# Minibinder mutations against a Gammaproteobacteria response regulator

The target is a response regulator from Gammaproteobacteria.

Target sequence: MRILIAEDNDDKATALCCFIKDNFEHVLIEHAKALNTAFHKIKNHSYDLILLDMTMPSFENFDNSDIDVTLKTLAGKDLINKLAYRKILTPVIIVTAFELFGRNDNIEHINSIASELKTIHPDIVKGCVIFDVQSNNWKAALLKEINRVRYD

Starting binder sequence: SEEEGLYRFYVELLLENYSPLLERVIREGKSEEFLRMMREQLDPEDFRVFERVFREFEREYLRERRRRQ

This is the structural model for those sequences.
Amino acid sequence: MRILIAEDNDDKATALCCFIKDNFEHVLIEHAKALNTAFHKIKNHSYDLILLDMTMPSFENFDNSDIDVTLKTLAGKDLINKLAYRKILTPVIIVTAFELFGRNDNIEHINSIASELKTIHPDIVKGCVIFDVQSNNWKAALLKEINRVRYD
Amino acid sequence: SEEEGLYRFYVELLLENYSPLLERVIREGKSEEFLRMMREQLDPEDFRVFERVFREFEREYLRERRRRQ
Repeated sequence: MRILIAEDNDDKATALCCFIKDNFEHVLIEHAKALNTAFHKIKNHSYDLILLDMTMPSFENFDNSDIDVTLKTLAGKDLINKLAYRKILTPVIIVTAFELFGRNDNIEHINSIASELKTIHPDIVKGCVIFDVQSNNWKAALLKEINRVRYD
Repeated sequence: SEEEGLYRFYVELLLENYSPLLERVIREGKSEEFLRMMREQLDPEDFRVFERVFREFEREYLRERRRRQ
């Protein structure tokens, strides 16, 4: 099973990687920290599943430049829309934290966007899991969603 | 068309999220450095459309700046 983790937070990506290795055998895990890098990997490789954060940069930082392109946006939404436009139907599970987007928006706003994407793109967005580093509740939820994608 | 859909994608992405960055890049005279680095990061099809959107934004920005002088 080949999984892409699209996530710019290193601690969260490590936690997801450890979770996958603890619960599944024969898994190849790859990581992308921006929309553009994630899309490039998806275009050039066949993934069975994408674990996608809703907020991350659209572009990777530039080496040897003071131009900073790493503004965090709702790039997870943009990636899903780009996959849909390109008719790439790789299954996506959204894994989002209690991080607020914009002006301290609450988790309900991000969950509303994720639910809408699941309705609009049901062939791509298969589930949404709330990631809370303070608890292990996300592990049971994510295991359920991954198994549902595998046996669907 | 496929290119028109990609154009709309980049217009929305850049103008909704990156306008302040684009203005800063242009104001600081770094447009060519910025485009060169984006060419290295983006697939050729995406870069062609990205550059088109950037140049349209640049032209409008510079026109408005001169009008105010």

Every structure and binding outcome here comes from computation, not from experiment.

## The target's loop around Phe59 and Phe62

Q: What's the verdict on methionine 37 to leucine, in the binder's helix 2?

A: Favourable: predicted binding improves, and Leu37 enters the working design. Met37 lies against the target's Phe62 and Ser65, while leucine keeps only Phe62. A less flexible hydrophobic side chain may suit that ring. It may also help that the binder's Glu33 no longer sits near the like charge of the target's Asp66.

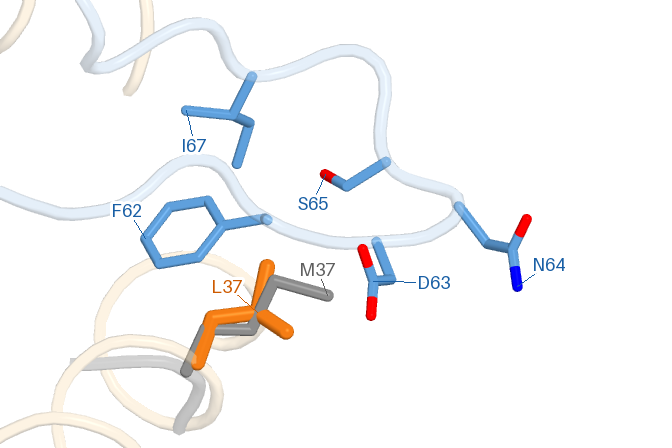
Methionine 37 to leucine near the target's Phe62 and Ser65, with the old side chain gray, the new one orange and target residues blue. Each close-up shows one of several predicted models, with close polar atoms joined by dashes; some don't hold up in repeat predictions, and the text doesn't count them.

Q: Say we put leucine 21 to glycine into helix 1. Gain, loss, or no real change?

A: A large predicted loss, so Leu21 stays. Leucine rests on the target's Val69, whereas the glycine variant cannot be placed reliably on the target. Glycine probably costs both that hydrophobic contact and some helix stability.

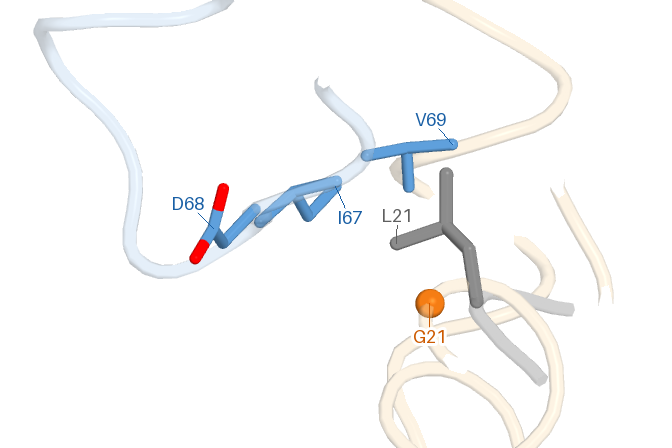
Leucine 21 to glycine, beside the target's Ile67, Asp68 and Val69.

Q: Where does a variant with leucine 14 to phenylalanine and leucine 42 to phenylalanine land relative to the working design?

A: Far below it in predicted binding, so both leucines remain. Leu14 in helix 1 and Leu42 in a binder loop each touch the target's Phe59. Phe42 keeps that contact and adds the target's Asn36, but Phe14 finds no steady partner, and the binder's Phe34 leaves the target's Phe62. The rings may crowd this patch, though neither can be blamed alone.

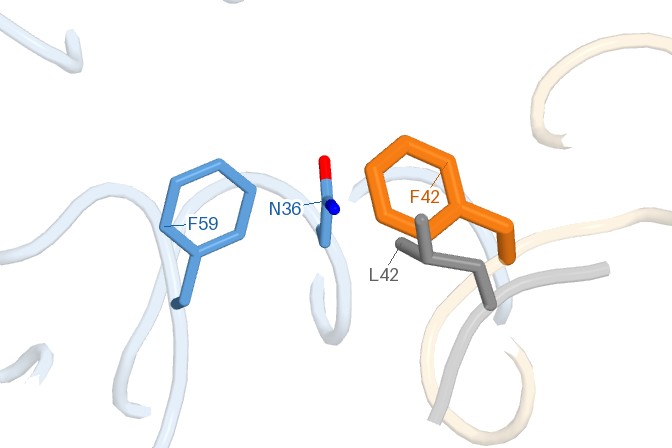
Leucine 42 to phenylalanine, with the target's Asn36 and Phe59.

Q: Does predicted binding rise after methionine 38 to arginine together with phenylalanine 50 to tyrosine?

A: No, it falls sharply, and the pair is dropped. Met38 in helix 2 covers the target's Phe59 and Phe62, and Phe50 in helix 3 also meets Phe59. The variant has no dependable bound arrangement. A charge and a hydroxyl are plausibly unwelcome among these rings, but their effects are not separated.

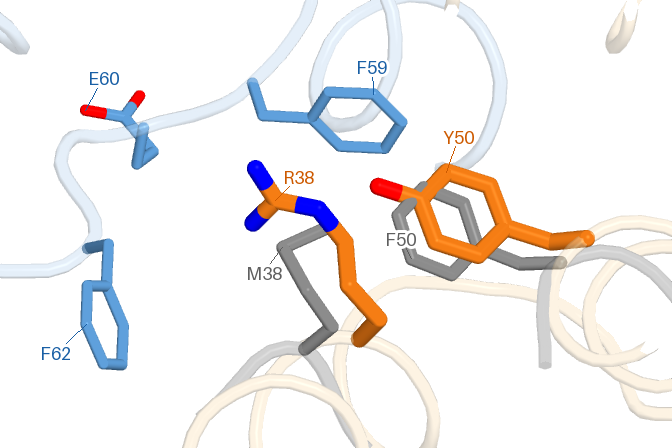
Methionine 38 to arginine and phenylalanine 50 to tyrosine, near the target's Phe59 and Phe62.

## Helix 1, facing the target's Thr73 and Tyr85

Q: What's the verdict on asparagine 17 to histidine?

A: Unfavourable, with weaker predicted binding, so Asn17 stays. Both side chains touch the target's Thr73. The variant even gains a hydrogen bond from the binder's Tyr18 to the target's Leu71 backbone, and a salt bridge from the binder's Asp46 to the target's Arg86. The contacts do not explain the decline.

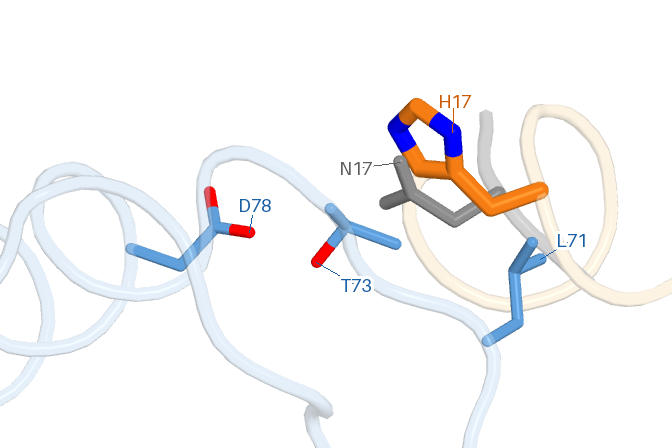
Asparagine 17 to histidine, with the target's Leu71, Thr73 and Asp78.

Q: Suppose we introduce leucine 6 to phenylalanine. Gain, loss, or no real change?

A: A predicted loss, and Leu6 is retained. Leucine only grazes the target's Lys82 and Tyr85, while phenylalanine settles against its Arg86. Meanwhile, the binder's Glu2 loses a backbone hydrogen bond to the target's Tyr85. The ring may make its new contact at the cost of displacing the start of the helix.

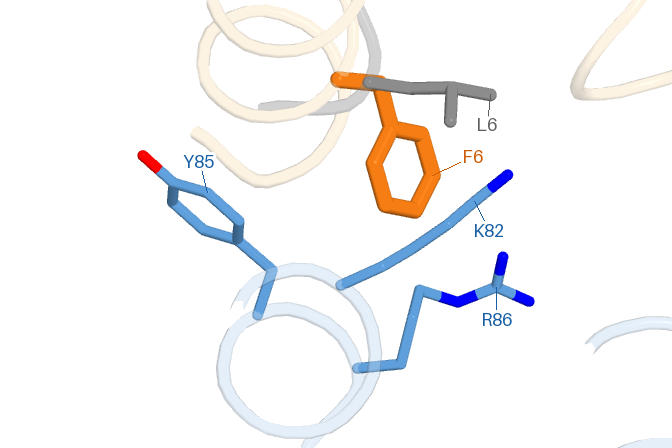
Leucine 6 to phenylalanine, beside the target's Lys82, Tyr85 and Arg86.

Q: Where does the glycine 5 to phenylalanine variant land?

A: Above the working design in predicted binding, so Phe5 is carried forward. Glycine hardly reaches the target's Tyr85, but phenylalanine lies against both Tyr85 and Lys82. The binder's Glu2 also gains contact with that tyrosine and a salt bridge to the target's Arg86. The new side chain probably covers unused surface, and replacing glycine may steady the helix.

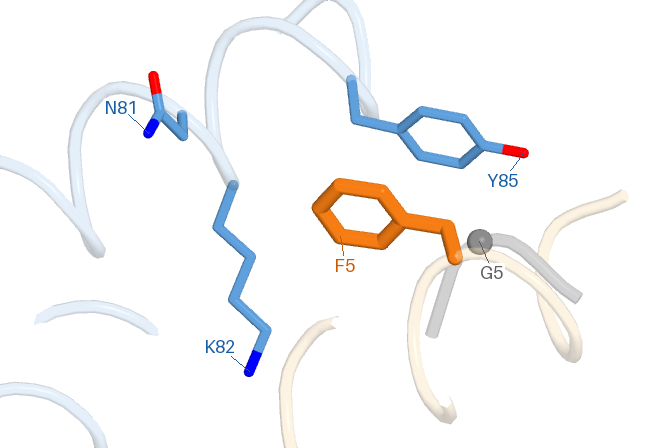
Glycine 5 to phenylalanine, with the target's Asn81, Lys82 and Tyr85.

Q: Does predicted binding rise after phenylalanine 5 to leucine?

A: No, it stays about flat, and Phe5 remains. Leucine keeps the target's Tyr85 but not its Lys82. The binder's Ser1 and Glu2 lose backbone hydrogen bonds to Tyr85, while its Phe9 gains contact with that ring. Position 5 seems to need hydrophobic bulk, though not necessarily an aromatic ring.

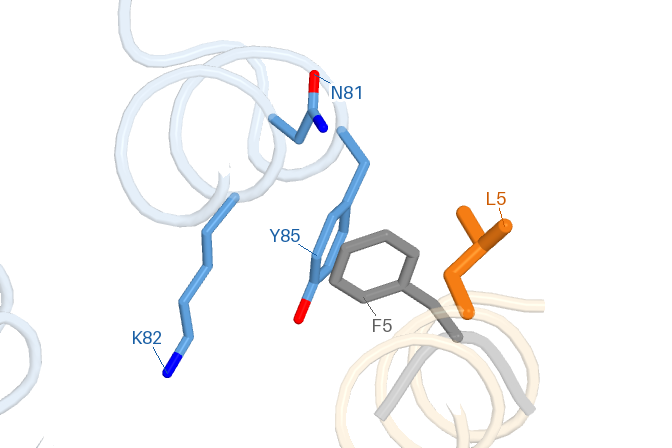
Phenylalanine 5 to leucine, with the target's Asn81, Lys82 and Tyr85.

## Along the target's loop from Ser58 to Thr73

Q: What's the verdict on leucine 21 to phenylalanine with glutamate 33 to phenylalanine?

A: Very unfavourable, with much weaker predicted binding, so neither is kept. Phe21 adds the target's Ile67 to the existing Val69 contact. Phe33 stays on Ile67 but lacks glutamate's hydrogen bond to the target's Ser65. The binder's Lys30 slips off Ile67, and its Tyr18 loses a hydrogen bond to the target's Ser58 backbone. Two rings around Ile67 may be too much, though either could be responsible.

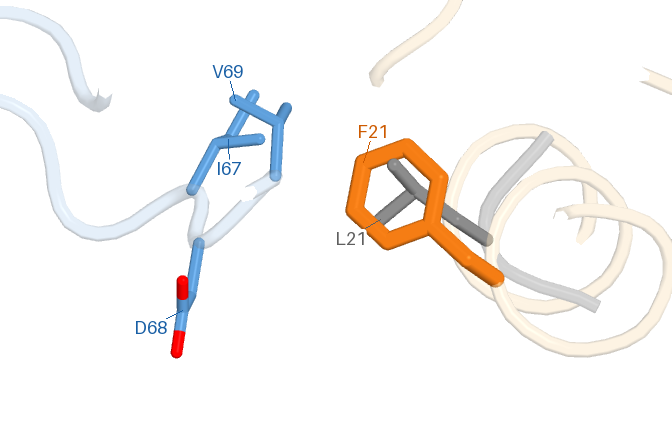
Leucine 21 to phenylalanine, beside the target's Ile67, Asp68 and Val69.

Q: Say we combine leucine 13 to phenylalanine with glutamate 33 to arginine. Gain, loss, or no real change?

A: A large predicted loss, leaving the working design unchanged. Leu13 in helix 1 nestles against the target's Ser58 and Phe59, and Glu33 touches its Ser65 and Ile67. With both replaced, no trustworthy complex emerges. Arginine might seem a good match for the target's nearby Asp66, but this pair cannot show its individual effect.

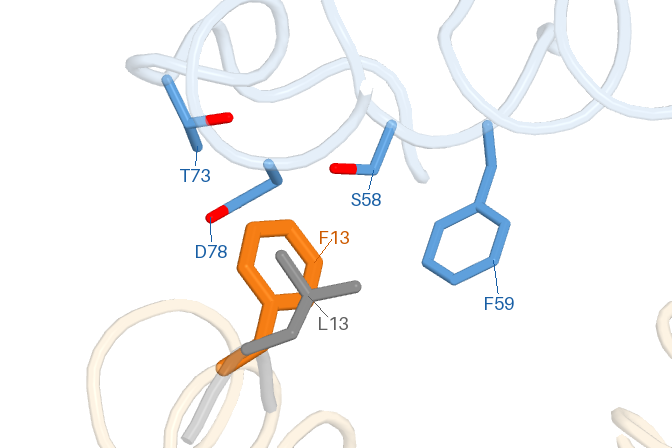
Leucine 13 to phenylalanine, with the target's Ser58, Phe59, Thr73 and Asp78.

Q: Where does a variant with tyrosine 18 to phenylalanine and lysine 30 to arginine land?

A: Above the working design in predicted binding, and both mutations are adopted. In helix 1, Phe18 gives up tyrosine's hydrogen bond to the target's Ser58 backbone, keeps touching Ser58, Phe59, Leu71 and Thr73, and adds Val69. In helix 2, Arg30 preserves lysine's salt bridge to the target's Asp66 and its contact with Ile67. The largely nonpolar pocket may prefer a plain ring, but the credit belongs to the pair.

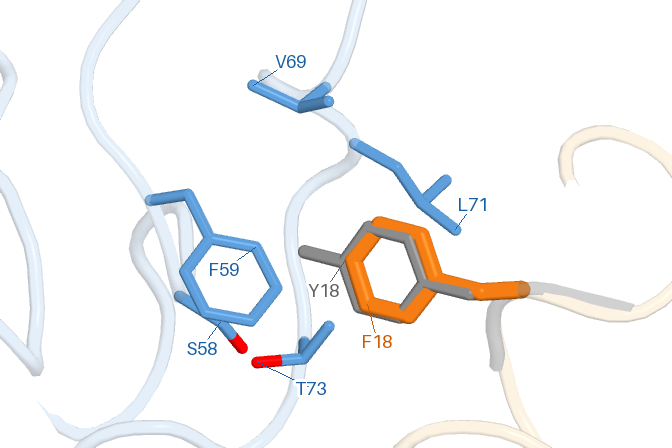
Tyrosine 18 to phenylalanine, among the target's Ser58, Phe59, Val69, Leu71 and Thr73.

Q: Does predicted binding rise after arginine 30 to glycine?

A: No, it falls, so Arg30 stays. Glycine makes no lasting contact, giving up both the target's Asp66 and Ile67, and the binder's Glu33 also leaves Ile67. A long, positive side chain probably helps hold this loop, although glycine could also loosen the helix.

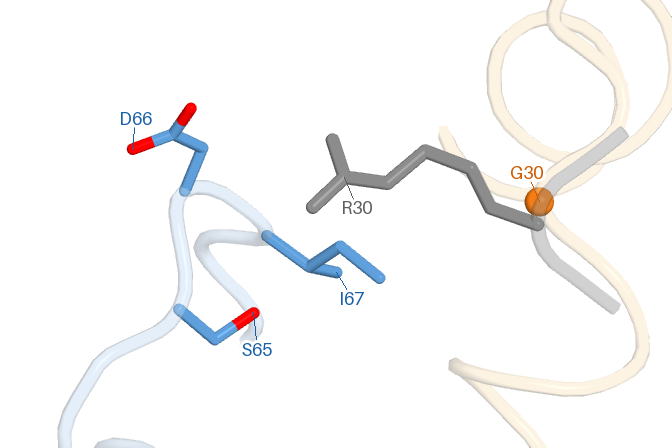
Arginine 30 to glycine, beside the target's Ser65, Asp66 and Ile67.

Q: What's the verdict on phenylalanine 5 to histidine with leucine 37 to phenylalanine?

A: Strongly unfavourable for predicted binding, and both are discarded. His5 keeps the target's Tyr85 but loses Lys82, while Phe37 touches the target's Ser65 as well as Phe62. The binder's Phe18 also loses the target's Val69. Leu5 gives up Lys82 without a clear penalty, so histidine's polarity or the added bulk at 37 is a likelier cause.

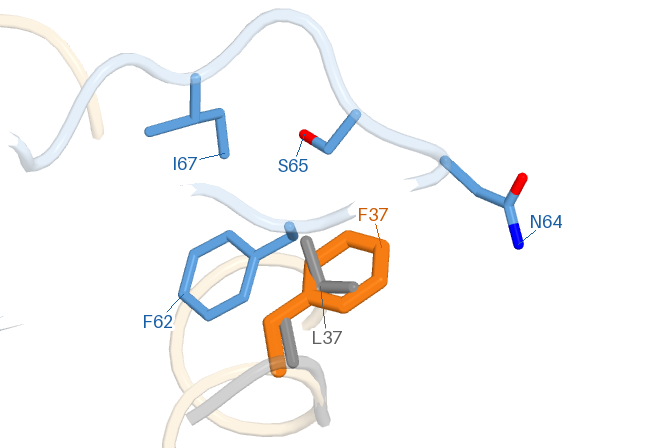
Leucine 37 to phenylalanine, with the target's Phe62, Ser65 and Ile67.

## The target's helices and the surface around Ser58

Q: Suppose helix 3 receives aspartate 46 to tyrosine. Gain, loss, or no real change?

A: A large predicted loss, so Asp46 is kept. Aspartate forms a salt bridge with the target's Lys82. Tyrosine trades it for contact with the target's Phe39 and a hydrogen bond to Arg86, while the binder's Phe9 loses the target's Leu35. This positively charged patch appears to prefer a small acid to a bulky neutral ring.

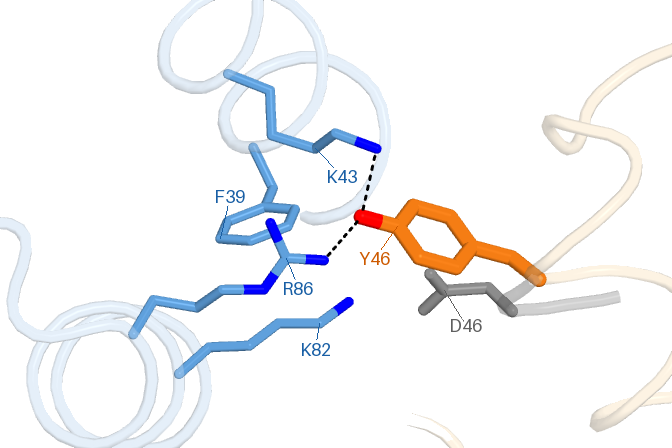
Aspartate 46 to tyrosine, with the target's Phe39, Lys43, Lys82 and Arg86.

Q: Where does the phenylalanine 18 to histidine variant land?

A: Far below the working design in predicted binding, so Phe18 remains. Histidine holds on to the target's Phe59 and Leu71 but loses Ser58, Val69 and Thr73. The binder's Asn17 also leaves Thr73. A smaller, more polar ring probably fills this pocket less well than phenylalanine or tyrosine.

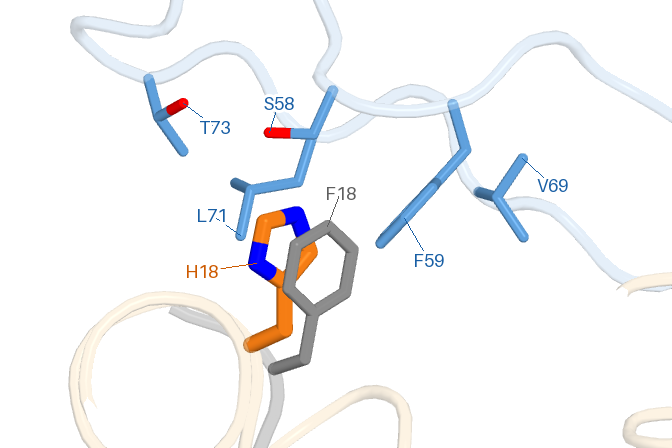
Phenylalanine 18 to histidine, among the target's Ser58, Phe59, Val69, Leu71 and Thr73.

Q: Does predicted binding rise after phenylalanine 5 to tyrosine with phenylalanine 34 to leucine?

A: No, it is about level, and the working design stands. Tyr5 meets the target's Lys82 and Tyr85 just as phenylalanine does. Leu34 in helix 2 keeps the target's Ile67 and adds Phe62. Both replacements seem tolerated, although opposing effects could be cancelling.

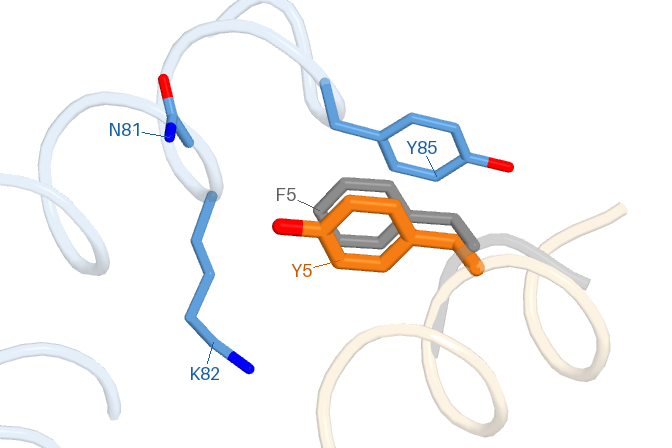
Phenylalanine 5 to tyrosine, with the target's Asn81, Lys82 and Tyr85.

Q: What's the verdict on leucine 13 to asparagine with phenylalanine 18 to histidine?

A: Unfavourable, with far weaker predicted binding, so neither is adopted. Asn13 replaces leucine's packing against the target's Ser58 and Phe59 with a hydrogen bond to Ser58. His18 again touches only the target's Phe59 and Leu71. Since His18 alone causes a large predicted drop, we learn only that Asn13 does not rescue it.

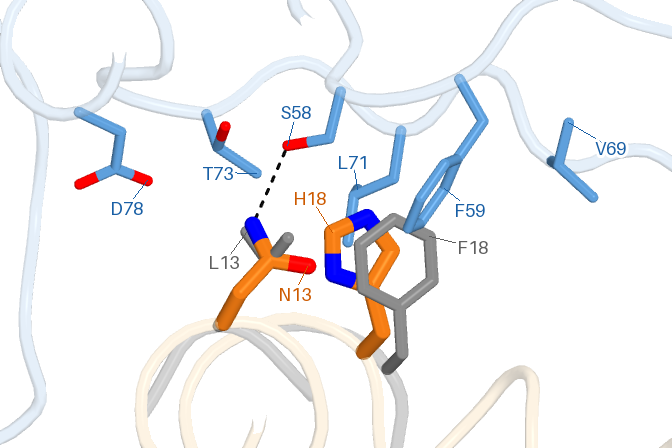
Phenylalanine 18 to histidine and leucine 13 to asparagine, near the target's Ser58, Phe59 and Leu71.

## What this target wants from a binder

The best design carries glycine 5 to phenylalanine, tyrosine 18 to phenylalanine, lysine 30 to arginine and methionine 37 to leucine. It has a confidently modelled interface and is predicted to bind far better than the starting design.

Final binder sequence: SEEEFLYRFYVELLLENFSPLLERVIREGRSEEFLRLMREQLDPEDFRVFERVFREFEREYLRERRRRQ

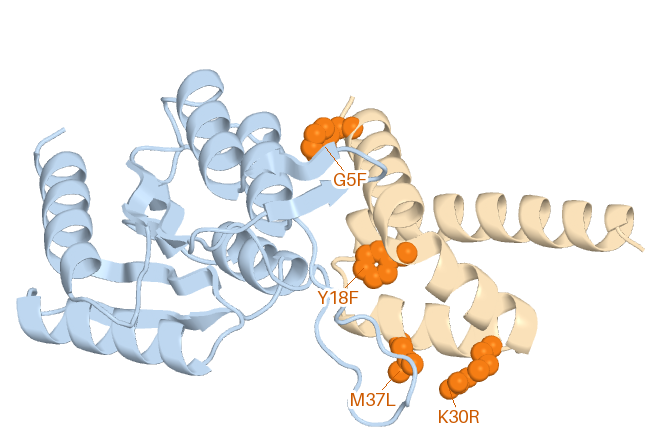
The whole final complex, with the target pale blue, the binder pale orange and side chains that differ from the start as orange spheres.

The predictions favour hydrophobic cover for the target's loop. The binder's Phe18 spans the pocket bounded by the target's Phe59, Val69 and Leu71. Binder residues Leu13, Met38, Leu42 and Phe50 surround the target's Phe59, while Leu37 meets its Phe62 and Leu21 its Val69. Binder position 5 does best with a sizeable hydrophobic side chain, such as phenylalanine or leucine, against the target's Tyr85.

Around these contacts, the predictions favour complementary charges: a long basic residue at binder position 30 for the target's Asp66, and aspartate at 46 for its Lys82.

They disfavour glycine at binder positions 21 and 30, histidine at 17 and 18, phenylalanine at 6 and tyrosine at 46. Larger rings at 13, 14, 21, 33, 37 and 42, and added polarity at 38 and 50, also call for caution, though these appear only in paired mutations.